# Side-Chain Replacements in a Minibinder against regX3

The target is sensory transduction protein regX3 from Planctomycetes bacterium Poly30.

Target sequence: MKSQWASDALFDLTDQGSSLPRLHNPVVMRERVLMVEDDEALRTGMAEHLDARGFDVTCVADGLTALEQLLFADFDVILLDLGIPRMSGQKLLHELRREREIPRLPIVLLTGSDIQDAERAARHGVFAVHRKPAKARHIAQSLRSAVYYG

Starting design: SRVERKRRRVRREYIRLVEEFPEIARRARDPDVDAREIIRDQRRLLREVREFRRNNAEYFTERQERNVRRMIKYLEIVVEYVKEELRKAQ

Backbone model:
């Protein structure tokens, strides 16, 4: 994973000579997923499955990196684990709902957290909640529904 | 040309801030960096970006204005988060 936010900010400032074609149909090509998950095996496996199903997946392992990505890069949907380090998923959800500078994106939870945590997340208006373990095809269906309906 | 010189100075300072921001953000995620140091560095950059905006906003492009606002927001959130974590550790 790498953040492109600083490069994008600088590129925009020096975009005087860009000859790259402009793409004006971002929703149709590949849905952009921010996956926030600290379990490397799950992150890698799920990202591979989602990529095969036509998603453009960016993976981060903690809440502060997720916050940075959401402020400075563009996504269509968030796949979030509540049990992440360096700003928990619950705290991240709270900040996403309070801040006007953060884009409002549909959120799909994939979590092993207890039922009370899932209920609190539902009160923040997430699109769907999935408990671990979950089949990758069901996650993909949920993410696509979130992009279309959310 | 006076306006052009001002805009060039503003652009140079904007670039400096945008180049510094990723290192400050990275350090906030580094478990080996002392929390007091993180807070100090984040607050310093927050003051600099706020002052930069206050003094120069009329010369910003829309992209510069948006990115400056977002840098400020990130720094405000992270400073409060790290302060909370420091209090819990005491």
């Amino acid at each position: 994973m790498k953040s492109q936010w600083a490069s994008d900010a600088l590129f925009d400032l020096t975009d005087q000579g860009s000859s790259l074609p402009r793409l004006h149909n971002p929703v149709v090509m590949r849905e952009r997923v921010l996956m926030v998950e600290d379990d490397e095996a799950l992150r890698t496996g799920m990202a591979e499955h989602l990529d095969a199903r036509g998603f453009d997946v960016t993976c981060v392992a903690d809440g502060l990196t997720a916050l940075e990505q959401l402020l400075f890069a563009d996504f269509d949907v968030i796949l979030l684990d509540l049990g992440i380090p360096r700003m928990s998923g619950q705290k991240l959800l709270h900040e996403l709902r309070r801040e006007r500078e953060i884009p409002r994106l549909p959120i799909v939870l994939l979590t092993g957290s207890d039922i009370q945590d899932a209920e609190r997340a539902a009160r923040h208006g997430v699109f769907a909640v999935h408990r671990k373990p979950a089949k990758a095809r069901h996650i993909a269906q949920s993410l696509r529904s979130a992009v279309y309906y959310g | 040309s006076r306006v052009e010189r001002k805009r060039r100075r503003v652009r140079r300072e904007y670039i400096r801030l945008v180049e510094e921001f990723p290192e400050i953000a990275r350090r906030a995620r580094d478990p080996d960096v002392d929390a007091r140091e993180i807070i100090r560095d984040q607050r310093r950059l927050l003051r600099e970006v706020r002052e930069f905006r206050r003094n120069n906003a009329e010369y910003f492009t829309e992209r510069q204005e948006r990115n400056v606002r977002r840098m400020i927001k990130y720094l405000e959130i992270v400073v409060e988060y790290v302060k909370e974590e420091l209090r819990k550790a005491q």

Nobody has measured binding here: the structures and the effects described below all come from a structure prediction model.

## F21L/Y81W

The starting design served as the first parent, and each later mutant was compared with the best design up to that point. Two positions changed here. Phe21, on the binder's first helix, packed against the target's Trp5 and Phe72. Tyr81, on the third helix, packed against the target's Leu64, Arg86 and Met87, and its side chain hydrogen-bonded to the backbone of Met87.

The double mutant was much less likely to bind, by the model, so the parent stayed. Leu21 still met Trp5 and Phe72, and Trp81 kept the packing of the old tyrosine but not its hydrogen bond. Elsewhere, the binder's Arg29 lost its packing on the target's Leu64 and Thr65. Tryptophan cannot replace a tyrosine hydroxyl, which may have contributed, but the pair does not show which replacement did the harm.

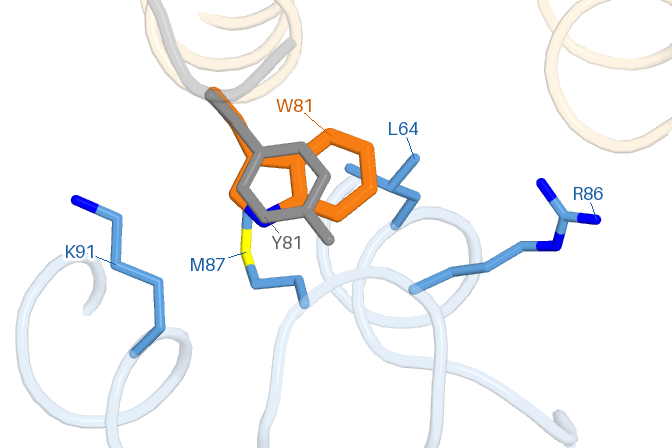
Close-up of Y81W with the target's Leu64, Arg86, Met87 and Lys91; the old side chain is gray, the new one orange and the target's residues blue. Here and below, any dashes link polar atoms that lie close in one sampled model; only those that persist from model to model count as bonds in the text.

## P22Q/Y81W

The same tryptophan replacement was now paired with a change at Pro22, a first-helix residue that packed on the target's Trp5 and Ala6. Tyr81 made the contacts already described.

By the model, this mutant was more likely to bind than its parent, and both replacements were carried forward. Gln22 now packed on the target's Phe11, while Trp81 covered Leu64, Arg86 and Met87 and added Lys91. The binder also shifted on the target: Ile15 and Val18 gave up contact with Leu10, and Phe21 gave up Trp5. The broad tryptophan surface probably suited its new neighbors, but with two edits and a shift, neither replacement can claim the gain.

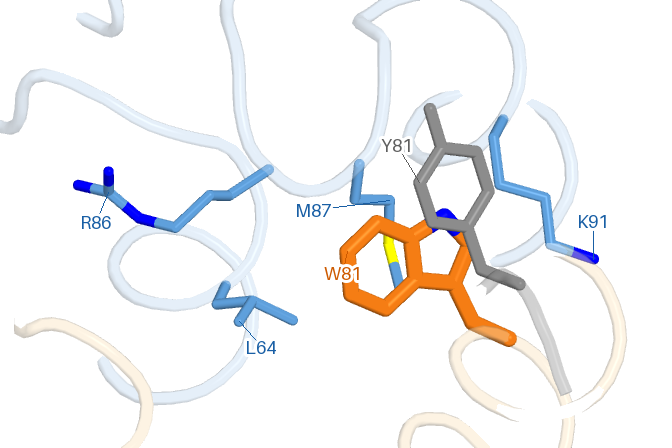
Close-up of Y81W, made together with P22Q, with the target's Leu64, Arg86, Met87 and Lys91.

## F21M

This single replacement returned to position 21. In the new parent, Phe21 packed on the target's Phe72 alone.

The model made the mutant less likely to bind, and Phe21 was kept. Met21 still packed on Phe72, while the binder's Arg29 exchanged contact with Thr65 for contact with Arg86. Since the main contact survived, a count of neighbors does not explain the result. Methionine has no aromatic ring to set against that of Phe72, a likely part of the cost.

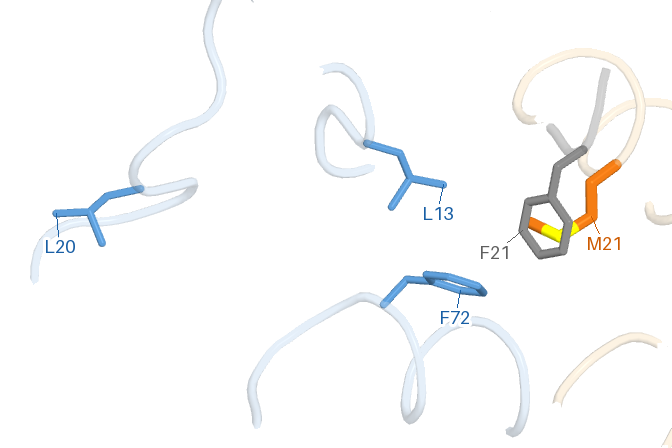
Close-up of F21M with the target's Leu13, Leu20 and Phe72.

## F21Y/R70G

Here Phe21, still packed on the target's Phe72, became tyrosine. At the same time glycine replaced Arg70, a third-helix residue with several roles: its side chain hydrogen-bonded to the backbone of the target's Leu71, packed on Leu71 and Phe72, and formed a salt bridge with Glu101.

Binding became less likely, by the model, and neither replacement was kept. Tyr21 held on to Phe72 and gained packing and a hydrogen bond with the target's Glu68. Gly70 had only slight contact with Leu71 and Phe72. Around them, the binder's Asn67 now packed on Leu13 and Lys73 on Leu71, while Arg29 lost Thr65. Glycine has no side chain with which to replace arginine's charge, so R70G is the likelier source of the loss, though this mutant alone cannot prove it.

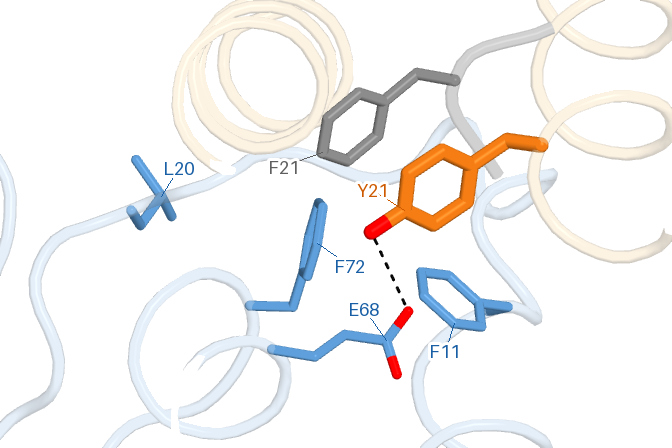
Close-up of F21Y, made together with R70G, with the target's Phe11, Leu20, Glu68 and Phe72.

## F21Y/Q42M

Tyrosine was tried again at position 21, this time alongside a change at Gln42. That second-helix residue had no steady contact with the target.

The model judged this mutant more likely to bind, and Tyr21 and Met42 both entered the parent. Tyr21 packed on the target's Leu13, Glu68 and Phe72 and hydrogen-bonded to Glu68. Met42, like the glutamine before it, made no steady contact. Tyrosine probably suited the site because it joins an aromatic ring to a polar group. The contacts point to Tyr21, but an indirect effect of Met42 was not ruled out.

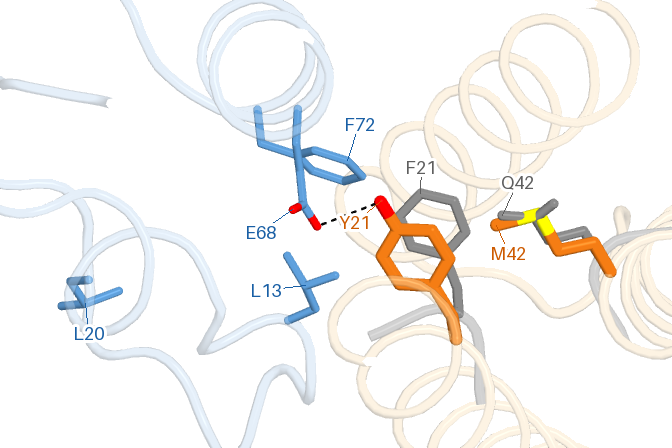
Close-up of F21Y and Q42M with the target's Leu13, Leu20, Glu68 and Phe72.

## Q64R

Gln64, on the third helix, made only slight contact with the target's Asp15. Arginine replaced it, with no other change.

This mutant, too, was more likely to bind, by the model, and Arg64 was carried forward. It formed a salt bridge with Asp15, and the binder's Arg29 gained one with the target's Asp8. Placing a positive charge beside an acidic residue is the simplest explanation.

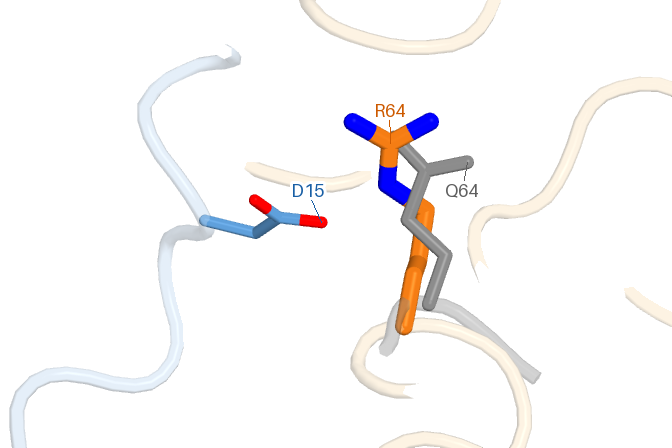
Close-up of Q64R with the target's Asp15.

## E84I

Glu84, near the end of the third helix, formed a salt bridge with the target's Lys91. Isoleucine took its place.

By the model, the mutant was less likely to bind, and the parent kept Glu84. Ile84 had no steady contact with the target. The likely reason is that an uncharged side chain left Lys91 without its acidic partner.

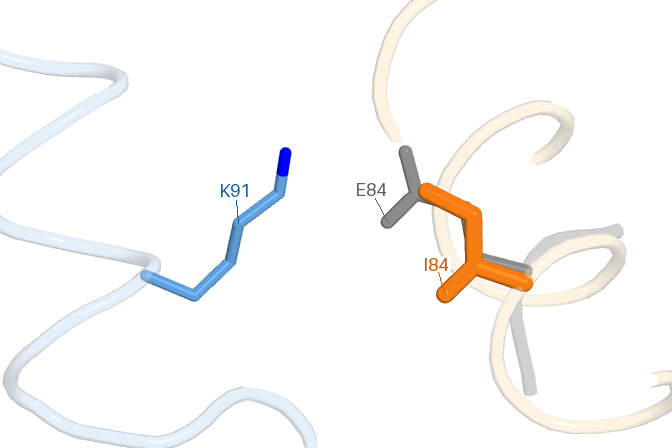
Close-up of E84I with the target's Lys91.

## K73N

Lys73, on the third helix, packed on the target's Glu99 and Glu101 and formed a salt bridge with Glu99. Asparagine replaced it.

The model made this mutant much less likely to bind, and Lys73 stayed. The predicted complex was too uncertain for the contacts of Asn73 to be read. Asparagine is shorter than lysine and carries no charge, so loss of the attraction to the two glutamates is a reasonable inference.

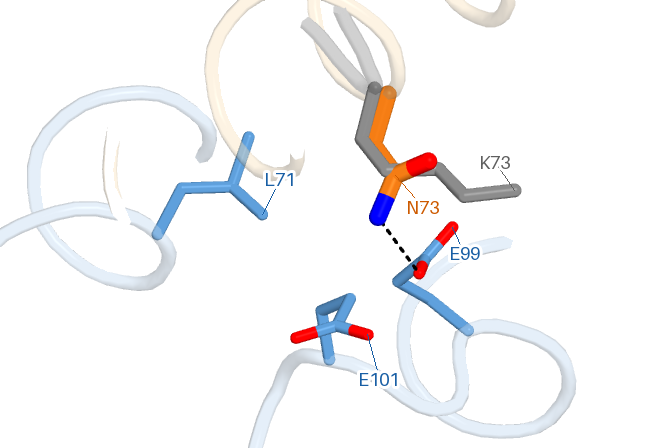
Close-up of K73N with the target's Leu71, Glu99 and Glu101.

## W81M/E84Q

Two neighboring parts of the third helix changed together. Trp81 packed on the target's Leu64, Arg86, Met87 and Lys91, and Glu84 formed its salt bridge with Lys91.

Much less likely to bind was the model's verdict, and both original residues remained. Met81 kept Leu64, Met87 and Lys91 but lost Arg86, and Gln84 held Lys91 by a hydrogen bond instead of a salt bridge. Farther away, the binder's Arg29 lost its salt bridge with Asp8 and its packing on Leu64, and Arg70 lost its salt bridge with Glu101. Less aromatic surface and less charge may both have mattered; their shares cannot be separated.

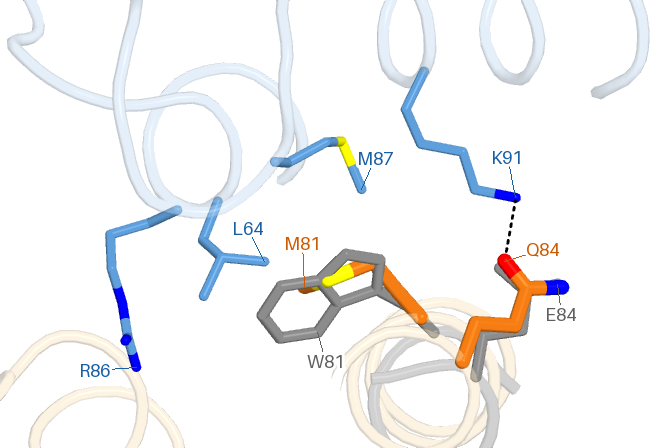
Close-up of W81M and E84Q with the target's Leu64, Arg86, Met87 and Lys91.

## R11Q

Arg11, on the first helix, had only light contact with the target's Asp15 and Gln16. Glutamine replaced it.

The model saw about the same likelihood of binding, and the parent, with Arg11, was retained. Gln11 lightly touched Thr14 and Asp15, and the binder's Arg63 gained a salt bridge with Asp12. A side chain with so little contact probably had little to lose.

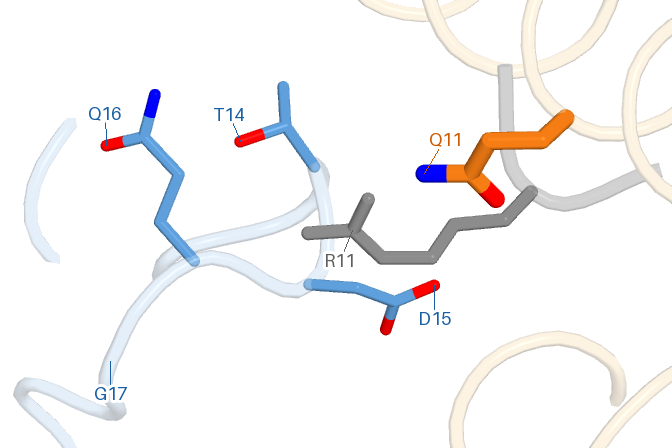
Close-up of R11Q with the target's Thr14, Asp15, Gln16 and Gly17.

## E84K

Position 84 was revisited with the opposite charge: lysine replaced the glutamate that paired with the target's Lys91.

This mutant was less likely to bind, by the model, and Glu84 remained. Lys84 sat close to Lys91, putting two positive charges near each other, and their repulsion probably counted against it.

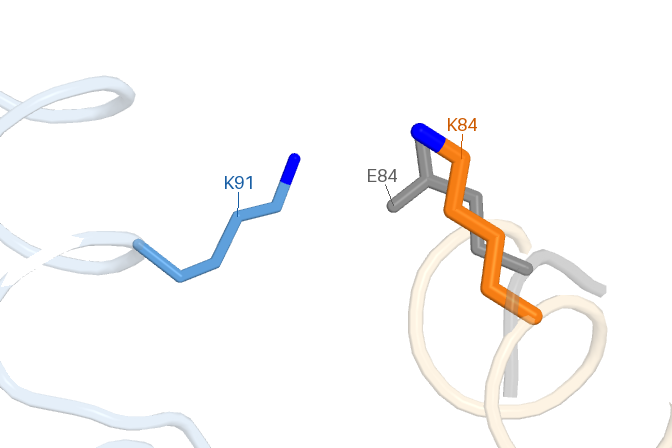
Close-up of E84K with the target's Lys91.

## R64K/R70D

Both replacements fell on the third helix. Arg64 formed a salt bridge with the target's Asp15. Arg70 hydrogen-bonded to the backbone of Leu71, packed on Leu71 and Phe72, and paired with Glu101.

The mutant was much less likely to bind, by the model, and both arginines stayed. Its complex was not predicted clearly enough to assign new contacts. R64K preserved the positive charge, whereas R70D put a negative one where arginine had faced Glu101, so the aspartate is the stronger suspect, though not an isolated cause.

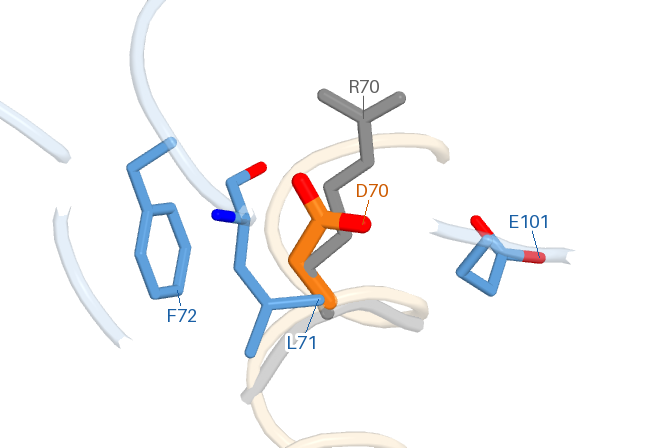
Close-up of R70D, with the mutant laid onto the earlier design's pose, and the target's Leu71, Phe72 and Glu101.

## A25Q/R70G

Ala25, on the first helix, lightly touched the target's Glu68. Its replacement by glutamine was combined with glycine at Arg70, whose contacts were those just described.

Binding was much less likely, by the model, and the parent was unchanged. Gln25 still touched Glu68 only lightly, and Gly70 did little more with Leu71 and Phe72. The binder shifted: Tyr14 lost its contacts with Leu13, and the backbone of Ala28 lost its hydrogen bond to Arg86. Val18 and Gln22 gained packing on Phe11, but the binder's Arg29 came close to the like-charged Arg86. Loss of the Arg70 side chain is a likely contributor, with A25Q not excluded.

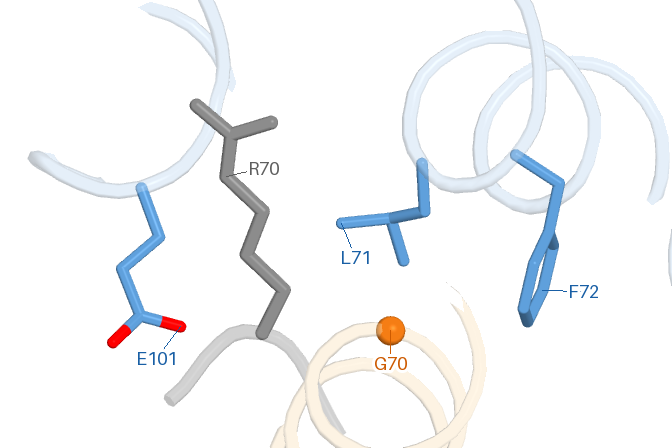
Close-up of R70G, made together with A25Q, with the target's Leu71, Phe72 and Glu101.

## Q22M/V33T

The side chain of Gln22 now hydrogen-bonded to the backbone of the target's Phe11. Val33, in a loop, lightly touched Arg86. Methionine and threonine replaced them.

By the model, this pair was much less likely to bind, and neither was kept. Met22 packed on the target's Ala6, and Thr33 had no steady contact. The binder's Arg29 lost its salt bridge with Asp8, Arg69 its packing on Glu101, and Arg70 its salt bridge with Glu101. Methionine's nonpolar side chain was a poor stand-in for glutamine's hydrogen bond, which probably contributed, though the edits were not separated.

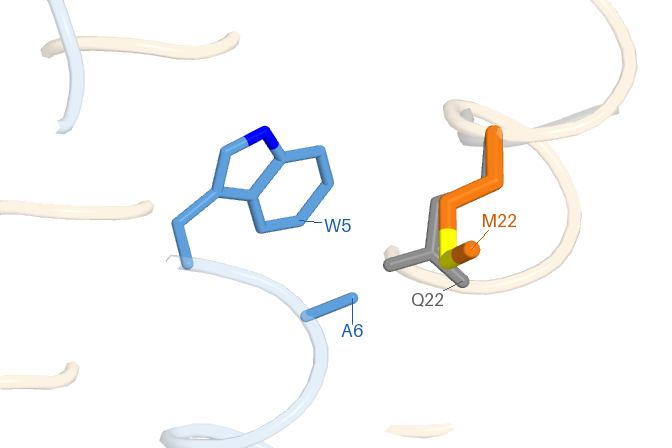
Close-up of Q22M, with the old binder laid onto the new pose, and the target's Trp5 and Ala6.

## R29M

Arg29, on the first helix, packed on the target's Asp8, Leu64 and Thr65 and formed salt bridges with Asp8 and Glu68. Methionine replaced it alone.

The model made the mutant much less likely to bind, and Arg29 was retained. The binder shifted, and Met29 packed on Trp5 instead. Arg11, Ile15 and Val18 found new contacts on the target's Leu13 or Phe11, but Tyr14, Tyr21 and Gln22 lost some of theirs. The likely reason is that methionine could not answer two acidic residues.

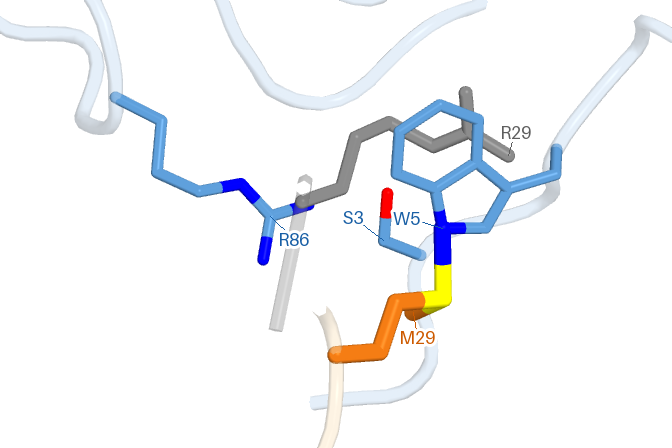
Close-up of R29M, with the old binder laid onto the new pose, and the target's Ser3, Trp5 and Arg86.

## Y14F/Y21D

Two first-helix tyrosines changed together. The side chain of Tyr14 hydrogen-bonded to the backbone of the target's Leu13 and packed on Leu13 and Thr14. Tyr21 packed on Leu13, Glu68 and Phe72 and hydrogen-bonded to Glu68.

This mutant was much less likely to bind, by the model, and both tyrosines stayed. No dependable new contacts could be read from its structure. Asp21 would have brought a negative charge toward Glu68 and removed an aromatic ring, a probable penalty, but the part played by Phe14 remains unknown.

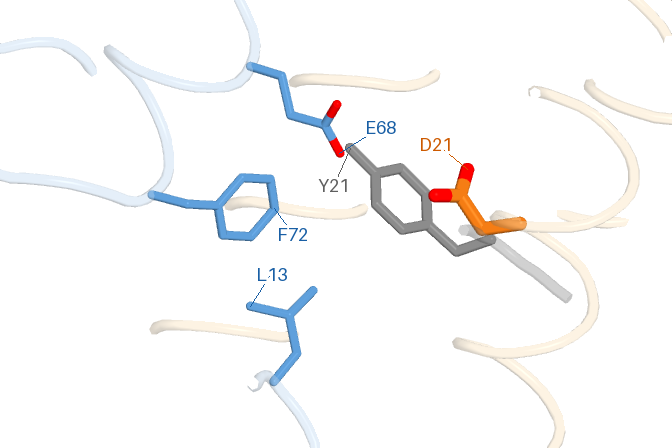
Close-up of Y21D, with the mutant laid onto the earlier design's pose, and the target's Leu13, Glu68 and Phe72.

## E84F

Glu84, with its salt bridge to the target's Lys91, was replaced by phenylalanine.

The mutant was less likely to bind, by the model, and the parent kept its glutamate. Phe84 made no steady contact. The binder's Arg29 also lost its salt bridge with Asp8, and Arg70 its packing on Leu71. As with isoleucine, the missing negative charge is the likeliest explanation.

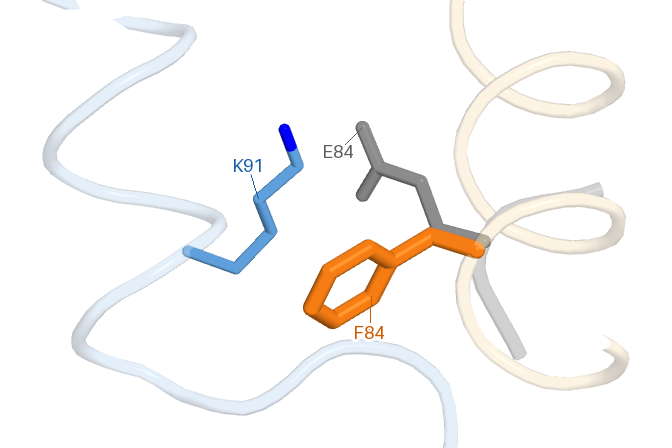
Close-up of E84F with the target's Lys91.

## The Best Design and What This Target Wants

The best design was the parent produced by Q64R, which also carried P22Q, Y81W, F21Y and Q42M. By the model, it was much more likely to bind than the starting design.

Final design: SRVERKRRRVRREYIRLVEEYQEIARRARDPDVDAREIIRDMRRLLREVREFRRNNAEYFTERRERNVRRMIKYLEIVVEWVKEELRKAQ

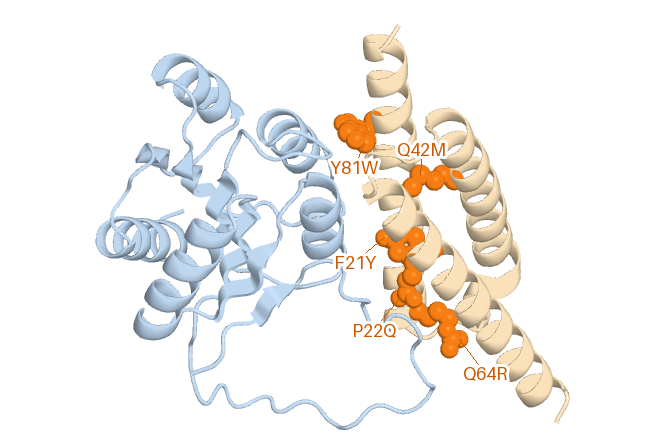
The whole final complex, with the target pale blue, the binder pale orange and the side chains that differ from the start shown as orange spheres.

The predictions favored a binder that matched the target's charges. Arg29 faced Asp8 and Glu68, Arg64 faced Asp15, Arg69 and Arg70 faced Glu101, and Lys73 faced Glu99. Single replacements supported the charged residues at 29, 64 and 73. Every change at Arg70 came with another edit, so its importance is likely but not isolated. At position 84 the need was reversed: glutamate suited Lys91, and isoleucine, lysine and phenylalanine all did worse there.

Aromatic side chains appeared to matter at two places. Position 21 favored a ring against Phe72, and tyrosine could also reach Glu68; methionine alone was worse, while the evidence for tyrosine came from paired edits. Position 81 seemed to suit tryptophan against Leu64, Arg86, Met87 and Lys91, again only from combinations. Gln22, with its hydrogen bond to the backbone of Phe11, looked preferable to proline or methionine, with the same caution.

The model's advice is therefore to avoid removing charge opposite the target's acidic residues, placing positive charge beside Lys91, or trading the ring at position 21 for a flexible chain. Position 11 appeared tolerant. Tyr74 and Ile77, which packed on the target's Leu67 among other residues, were never varied, so their importance remains untested.